# Mutating a minibinder against a Chloroflexota heme-binding protein

The target is a heme-binding protein from Chloroflexota.

Target sequence: MATLTLAEAETILAAAKAKVFEMGAKMSVSVVDPRGDLIGMFRTDGAPWRTPAISRAKAVSSACFGRPSGELTDNAMSPVFRGMMAMEGGHMIPGQGALPVYRDGELVGAVGGSGGTAQQDEDSAQAGIDAVGLKTSA

Starting binder sequence: SSREEIRRQIEFLKEAFKREASLSKEDLKFLISYARAVLRRQGADDLEPINAEKMDAEELKELLRKLIEEAEANQ

Folding the sequences together gives this model.
């Protein structure tokens, strides 16, 4: 099954950006493949300096676990989860704002936002995924 | 991920699995997801869907063991 292409990531980012502007937020949004490797991102003017890294790290969490990153928050304190975060070197962070991307039941990547409220971050990811006609669950 | 990063991730999984008797079902589900992520980083693109919610702890442990063995074999 093919992962998200650059063309799909560009469509995702364009729609996510439109949603970010609609909400009046200053954010970064990242798109990763199923391995957690970055395909593309944007940072709006004025988005805080940490938002690119955090948007990517939340997307990596969603790609790794195939679930919205917000669902991981209650488990972030477990020794196992902390160990996995350590192995990822700070590039995997729980917390609402990212969603996995599925094509025909297969994980093909993830999208994550940072810089808005937790819900704004997730809504920007959802808008991007909707624009390519893909799902956020298997 | 570099080969060295993947090697460390596999060693982490192996160390975590040594303590399987003390792992909760939630811990096992996270480790299974992580092991599958490692396999994807090694080039797997056809991992079978799993329904971990319907599996008991012993089934989860056996699945995790097999995934770790597969990841080791791919090194």
């Amino acid at each position: 099954m093919a992962t998200l292409t650059l063309a799909e990531a560009e469509t995702i980012l364009a729609a996510a950006k439109a949603k970010v502007f609609e909400m009046g937020a200053k954010m970064s949004v990242s798109v990763v493949d199923p391995r957690g490797d970055l395909i593309g991102m944007f940072r709006t003017d004025g988005a805080p300096w940490r938002t690119p890294a955090i948007s990517r790290a939340k997307a990596v969490s969603s790609a790794c676990f195939g679930r919205p990153s917000g669902e991981l928050t209650d488990n972030a304190m477990s020794p196992v989860f902390r160990g996995m975060m350590a192995m990822e070197g700070g590039h995997m962070i729980p917390g609402q704002g990212a969603l996995p991307v599925y094509r025909d039941g297969e994980l093909v990547g993830a999208v994550g936002g940072s810089g808005g409220t937790a819900q704004q971050d997730e809504d920007s990811a959802q808008a991007g995924i909707d624009a390519v006609g893909l799902k956020t669950s298997a | 991920s570099s080969r060295e990063e993947i090697r460390r991730q596999i060693e982490f999984l192996k160390e975590a699995f040594k303590r399987e008797a003390s792992l909760s079902k939630e811990d096992l589900k996270f480790l299974i997801s992580y092991a599958r992520a490692v396999l994807r980083r090694q080039g797997a693109d056809d991992l079978e869907p799993i329904n971990a919610e319907k599996m008991d702890a012993e089934e989860l442990k056996e699945l995790l063991r097999k995934l770790i063995e597969e990841a080791e074999a791919n090194q």

Every structure and every effect on binding described here is a computed prediction, plausible but not measured.

## 1. R41W

Replacing R41 in the binder's second helix with tryptophan makes predicted affinity fall sharply. The arginine lies against target R35, hydrogen-bonds to its backbone and forms a salt bridge with target E88. Tryptophan cannot supply that charge pairing, which may contribute, but the mutant cannot be placed reliably on the target. The starting design remains the baseline.

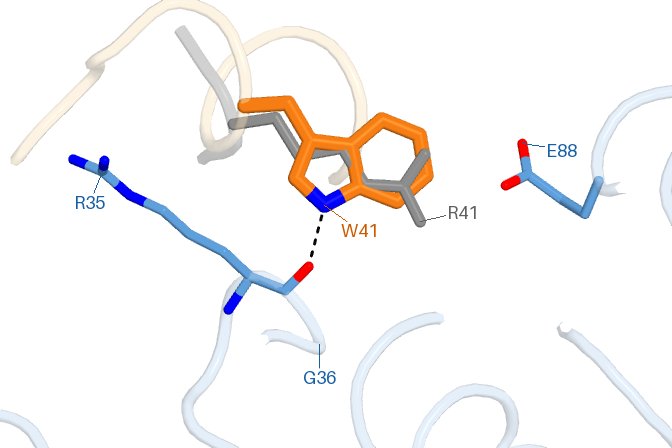
R41W beside target R35, G36 and E88, with the old side chain in gray, the new one in orange and target residues in blue. These views use one predicted model apiece and draw its polar contacts as dashes; the discussion ignores those that don't recur across predictions.

## 2. F12L

F12L, in the first helix, is expected to give a much weaker binder. The phenylalanine ring covers G83, M84 and M87 on a target helix, where glycine leaves room for a broad side chain beside the methionines. Leucine may be too small to fill that space, although the mutant's binding position is too uncertain to show this.

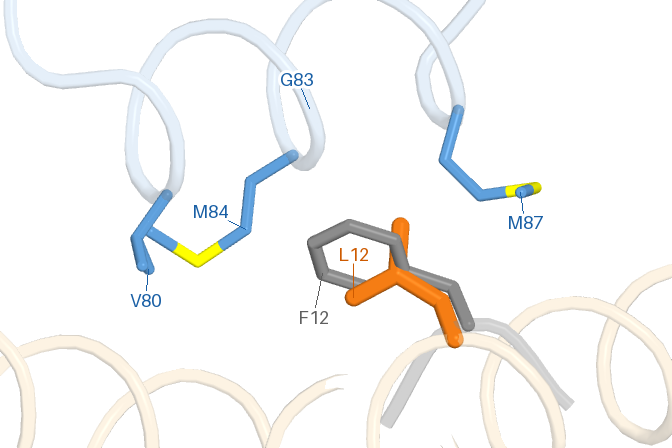
F12L with target V80, G83, M84 and M87.

## 3. F30H

With F30H, in the second helix, predicted affinity is essentially unchanged. Phenylalanine touches target F65, L72, N75, F81 and M84, and histidine keeps all of these except L72. The site apparently tolerates a more polar ring, but the baseline retains F30.

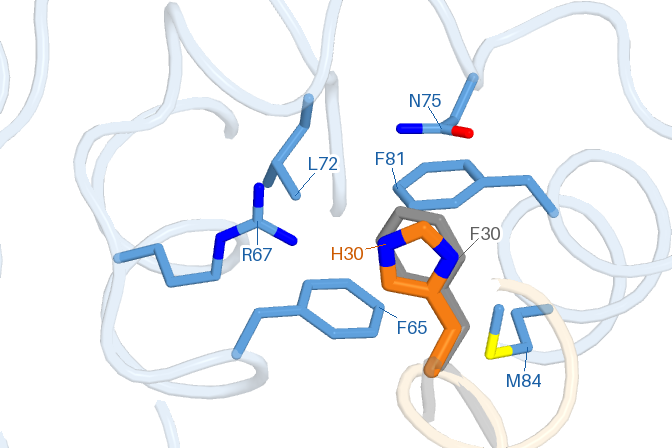
F30H among target F65, R67, L72, N75, F81 and M84.

## 4. F30D

Aspartate at the same position raises predicted affinity. D30 still rests against target F65 but gives up L72, F81 and M84, while forming a salt bridge with target R67 and a hydrogen bond to target N75. Satisfying these polar neighbors seems to be worth more than the lost hydrophobic contact. F30D joins the baseline.

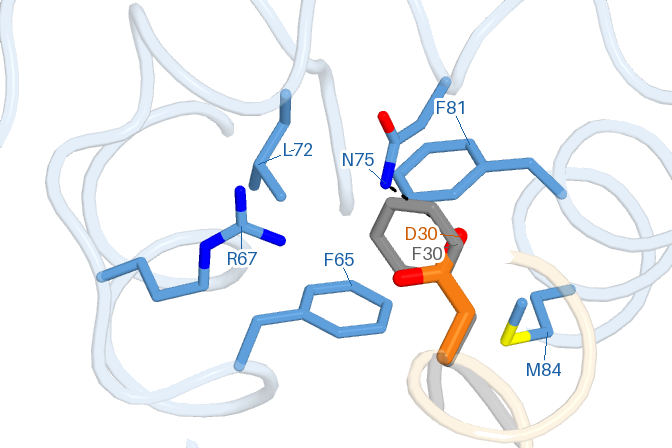
F30D with target F65, R67, N75 and their neighbors.

## 5. Y34N

Predicted affinity drops steeply with Y34N, in the second helix. The tyrosine lies across target C64, M84 and E88 and hydrogen-bonds to the glutamate. Asparagine can also form hydrogen bonds, but it probably lacks the reach and surface to replace the ring. No dependable bound arrangement emerges, and Y34 stays.

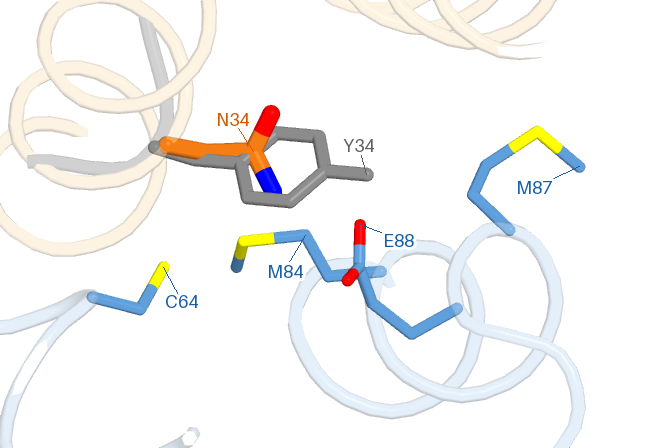
Y34N laid onto the earlier design's pose, beside target C64, M84, M87 and E88.

## 6. F12W

The F12W mutant is expected to bind about as well as the baseline. Tryptophan covers the same target residues as phenylalanine: G83, M84 and M87. The patch seems to accept a larger aromatic side chain without rewarding the extra size, so F12 is kept.

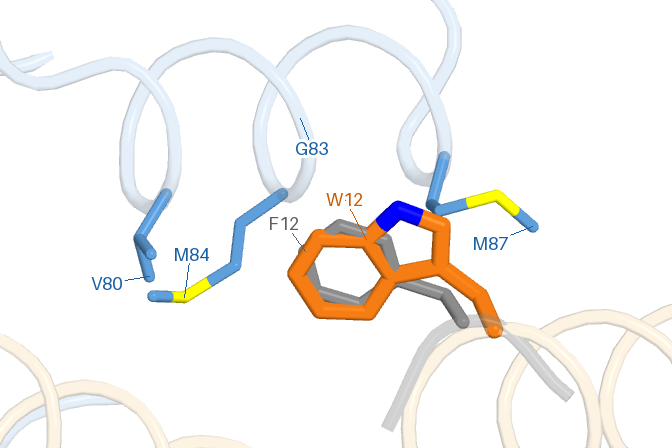
F12W next to target V80, G83, M84 and M87.

## 7. D30W

D30W lowers predicted affinity. Tryptophan spreads over target F65, R67, L72, N75, F81 and M84, but it loses the aspartate's salt bridge to R67 and hydrogen bond to N75. As with phenylalanine and histidine, covering more surface here appears less useful than matching the polar groups. The baseline keeps D30.

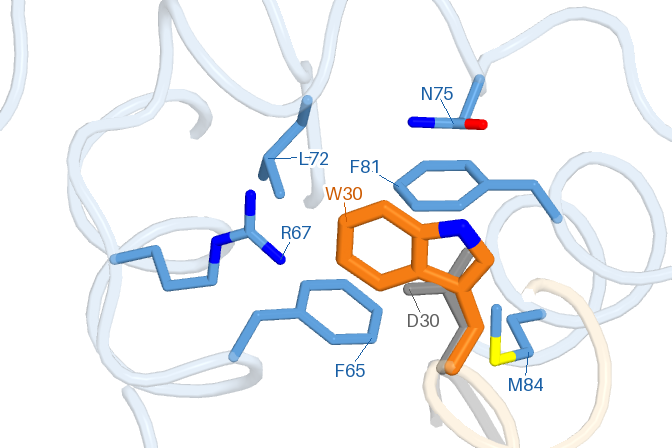
D30W among target F65, R67, L72, N75, F81 and M84.

## 8. D45N

Changing D45, in a binder loop, to asparagine leaves predicted affinity about level. The aspartate only grazes target M1 and E106, and the asparagine brushes just E106. With so little contact, the charge probably matters little. The mutation is not carried forward.

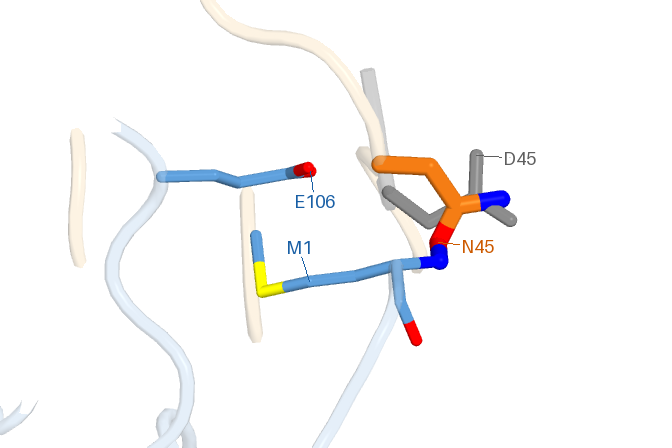
D45N near target M1 and E106.

## 9. Y34F

A weaker binder is expected from Y34F. The ring still meets target M84 and E88, but without the hydroxyl it loses the hydrogen bond to E88, along with contact to target C64. Binder Q9 also loses its hydrogen bond to target E88, while binder D30 gains contact with target F81.

The predicted loss is milder than with asparagine, suggesting that both ring and hydroxyl contribute. Y34 is retained.

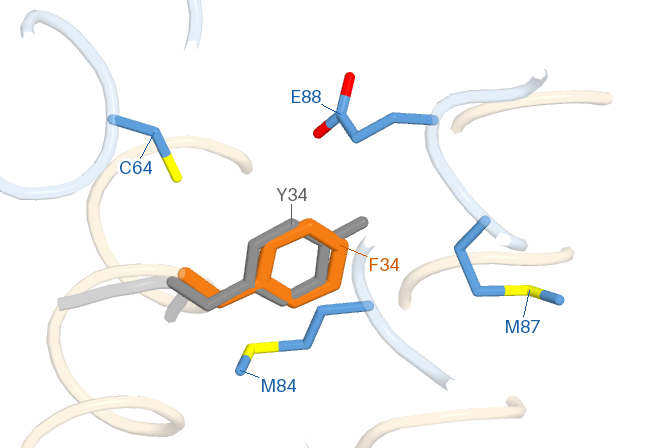
Y34F with target C64, M84, M87 and E88.

## 10. F12L

Tried again on the baseline carrying D30, F12L makes predicted affinity fall, though less steeply than before. Leucine reaches target G83, M84 and M87, just as phenylalanine does. Binder R8 and Q9 even gain contact with target M87, and binder D45 with target M1. These contacts do not explain the loss; a flat ring may simply fit better than a branched chain. F12 stays.

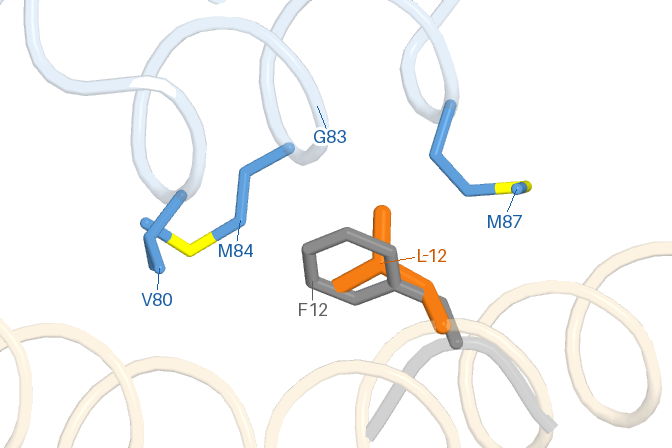
F12L beside target V80, G83, M84 and M87.

## 11. Q9K

Q9K, in the first helix, is expected to produce a much stronger binder. Glutamine's hydrogen bond to target E88 becomes a lysine salt bridge, and the added charge attraction plausibly drives the gain.

Other contacts shift too. Binder R41 switches its salt bridge from target E88 to target D37, binder D30 reaches target F81, and binder Y34 and A37 ease away from target C64. Q9K enters the baseline alongside F30D.

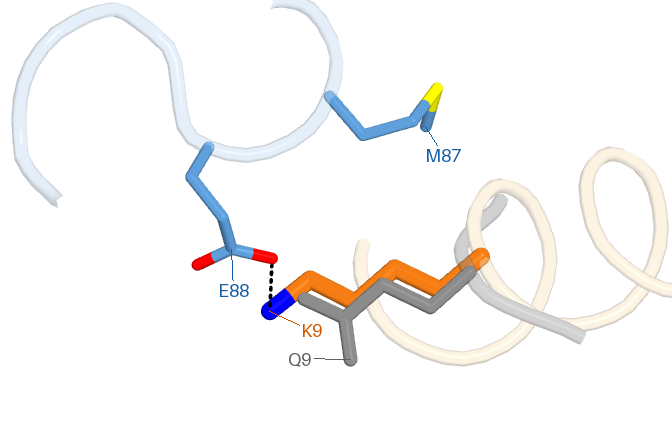
Q9K with target M87 and E88.

## 12. R41Y

Predicted affinity falls with R41Y. Although the arginine sits close to the like-charged target R35, it hydrogen-bonds to that residue's backbone and pairs with target D37. Tyrosine merely leans against R35.

New polar links appear elsewhere, from binder D27 to target N75, binder D30 to target R67, and binder R40 to the backbone of target P34. They apparently do not compensate, and R41 is kept.

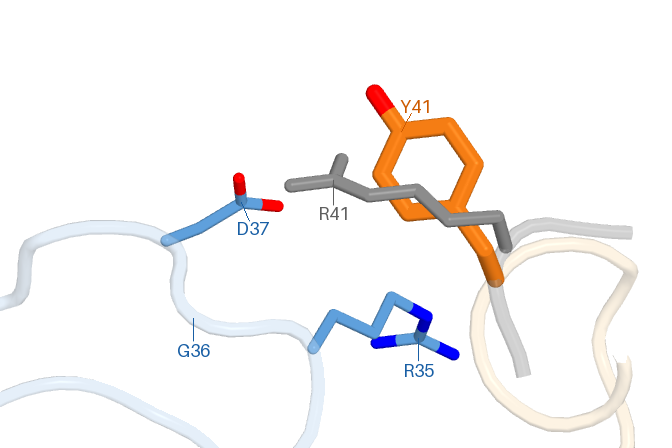
R41Y beside target R35, G36 and D37.

## 13. F12R

The F12R mutant is expected to be a far weaker binder. Arginine still touches target G83 and M87 but loses M84. Binder K9 gains contact with target M87, while binder D30 loses target F65. A charged group is probably a poor match for the nonpolar patch that phenylalanine and tryptophan both suit. The baseline is unchanged.

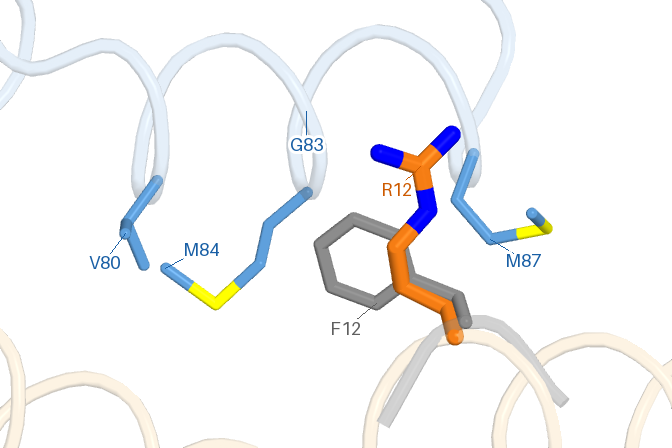
F12R with target V80, G83, M84 and M87.

## 14. E26T

E26T, in the second helix, makes no appreciable difference to predicted affinity. In this baseline the glutamate only skims target R67 and N75, and threonine keeps a faint contact with N75. There seems to be little to lose or gain, and E26 remains.

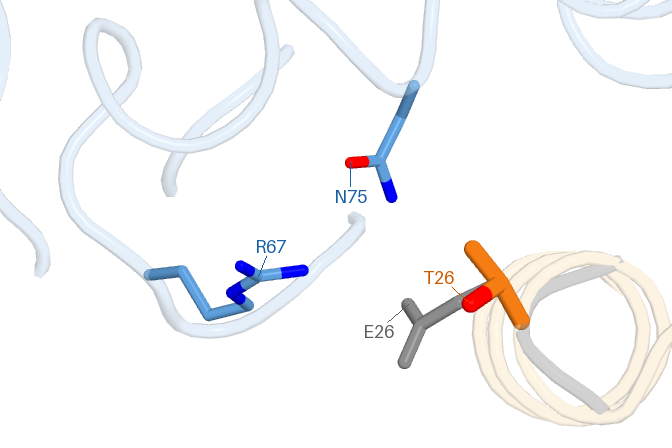
E26T near target R67 and N75.

## 15. S33N

Predicted affinity holds steady with S33N, also in the second helix. Serine and asparagine both sit against target F65, and the amide finds no new hydrogen-bond partner on the target. The mutation is not adopted.

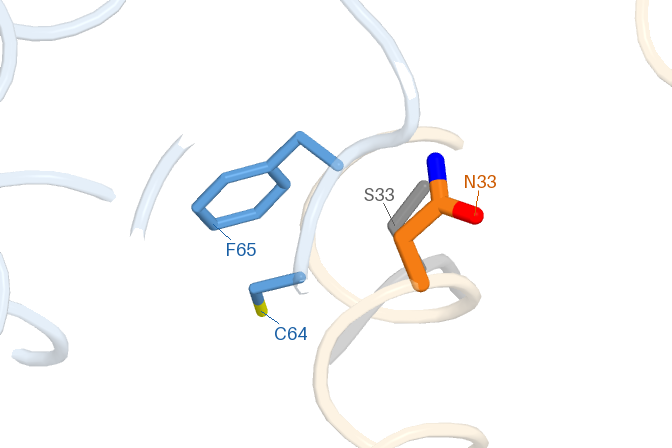
S33N beside target C64 and F65.

## 16. A37F

With A37F, in the second helix, predicted affinity rises. Alanine scarcely reaches target C64, whereas phenylalanine settles against target R35, G36 and C64, apparently filling unused space.

Around it, binder K9 gains contact with target M87, binder Y34 regains target C64, and binder R40 hydrogen-bonds to the backbone of target P34. Binder R41 loses its salt bridge to target D37 and pairs with target E88 again. The benefit may reflect both the ring and these adjustments. A37F is added to the baseline.

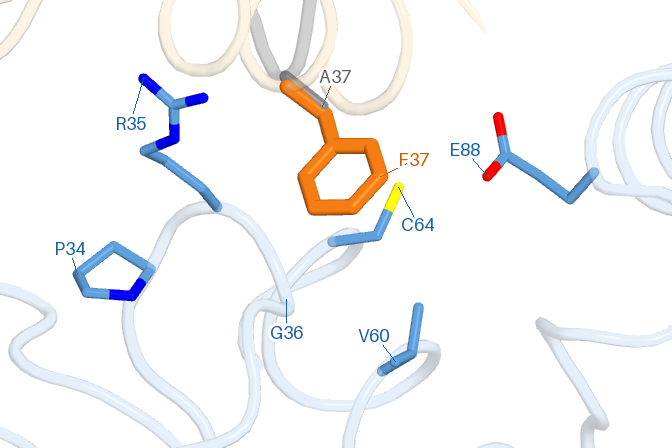
A37F among target P34, R35, G36, V60, C64 and E88.

## 17. R41W

On the updated baseline, R41W is again expected to weaken binding, though less severely than at the start. Tryptophan preserves both the contact with target R35 and the hydrogen bond to its backbone, but not the salt bridge to target E88. Binder F37 also loses target G36, while binder D27 gains a hydrogen bond to target N75. Together with R41Y, this suggests that the positive charge matters, and R41 stays.

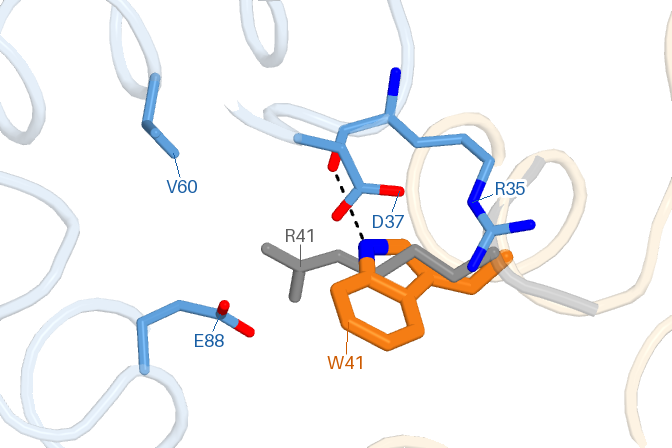
R41W with target R35, D37, V60 and E88.

## 18. S33M

S33M is expected to bind neither better nor worse than the baseline. Methionine touches target F65, as serine and asparagine do, and its extra length brings no new partner. The position appears tolerant, and S33 is retained.

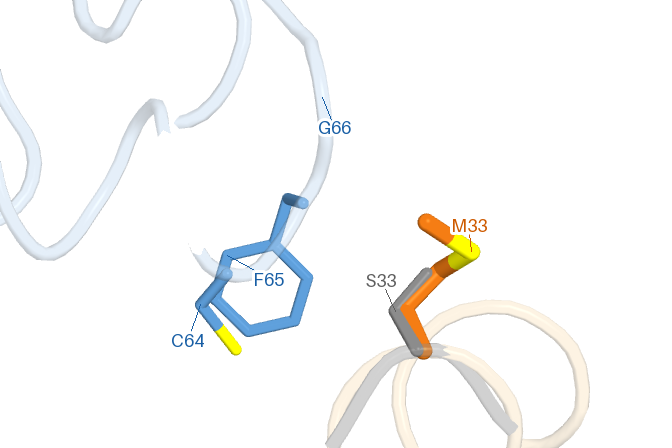
S33M beside target C64, F65 and G66.

## The final design

The best design carries Q9K+F30D+A37F and is expected to be a much stronger binder than the starting design, with a confidently predicted interface.

Final sequence: SSREEIRRKIEFLKEAFKREASLSKEDLKDLISYARFVLRRQGADDLEPINAEKMDAEELKELLRKLIEEAEANQ

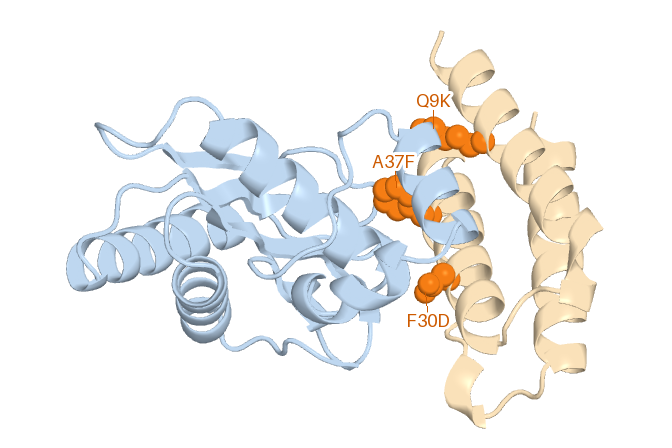
The final complex, with the target in pale blue, the binder in pale orange and the side chains that differ from the start as orange spheres.

## What this target wants from a binder

The predictions favor positive charge near target E88, supplied by lysine at binder position 9 and arginine at position 41. They also favor tyrosine at binder position 34, whose ring meets target M84 while its hydroxyl bonds to the same glutamate.

Aromatic side chains are favored at binder position 12, where phenylalanine or tryptophan covers target G83, M84 and M87, and at position 37, where phenylalanine meets target R35, G36 and C64.

At binder position 30, aspartate is predicted to do better than any ring tried. In the final model it hydrogen-bonds to target N75, while binder E26 provides the salt bridge to target R67, so this region seems to suit acidic side chains even as the exact pairing shifts. Binder positions 26, 33 and 45 tolerate the mutations tried without predicted benefit.

The predictions argue against leucine or arginine at binder position 12, removing the hydroxyl or ring at 34, and trading the charged side chains at 30 or 41 for aromatic bulk.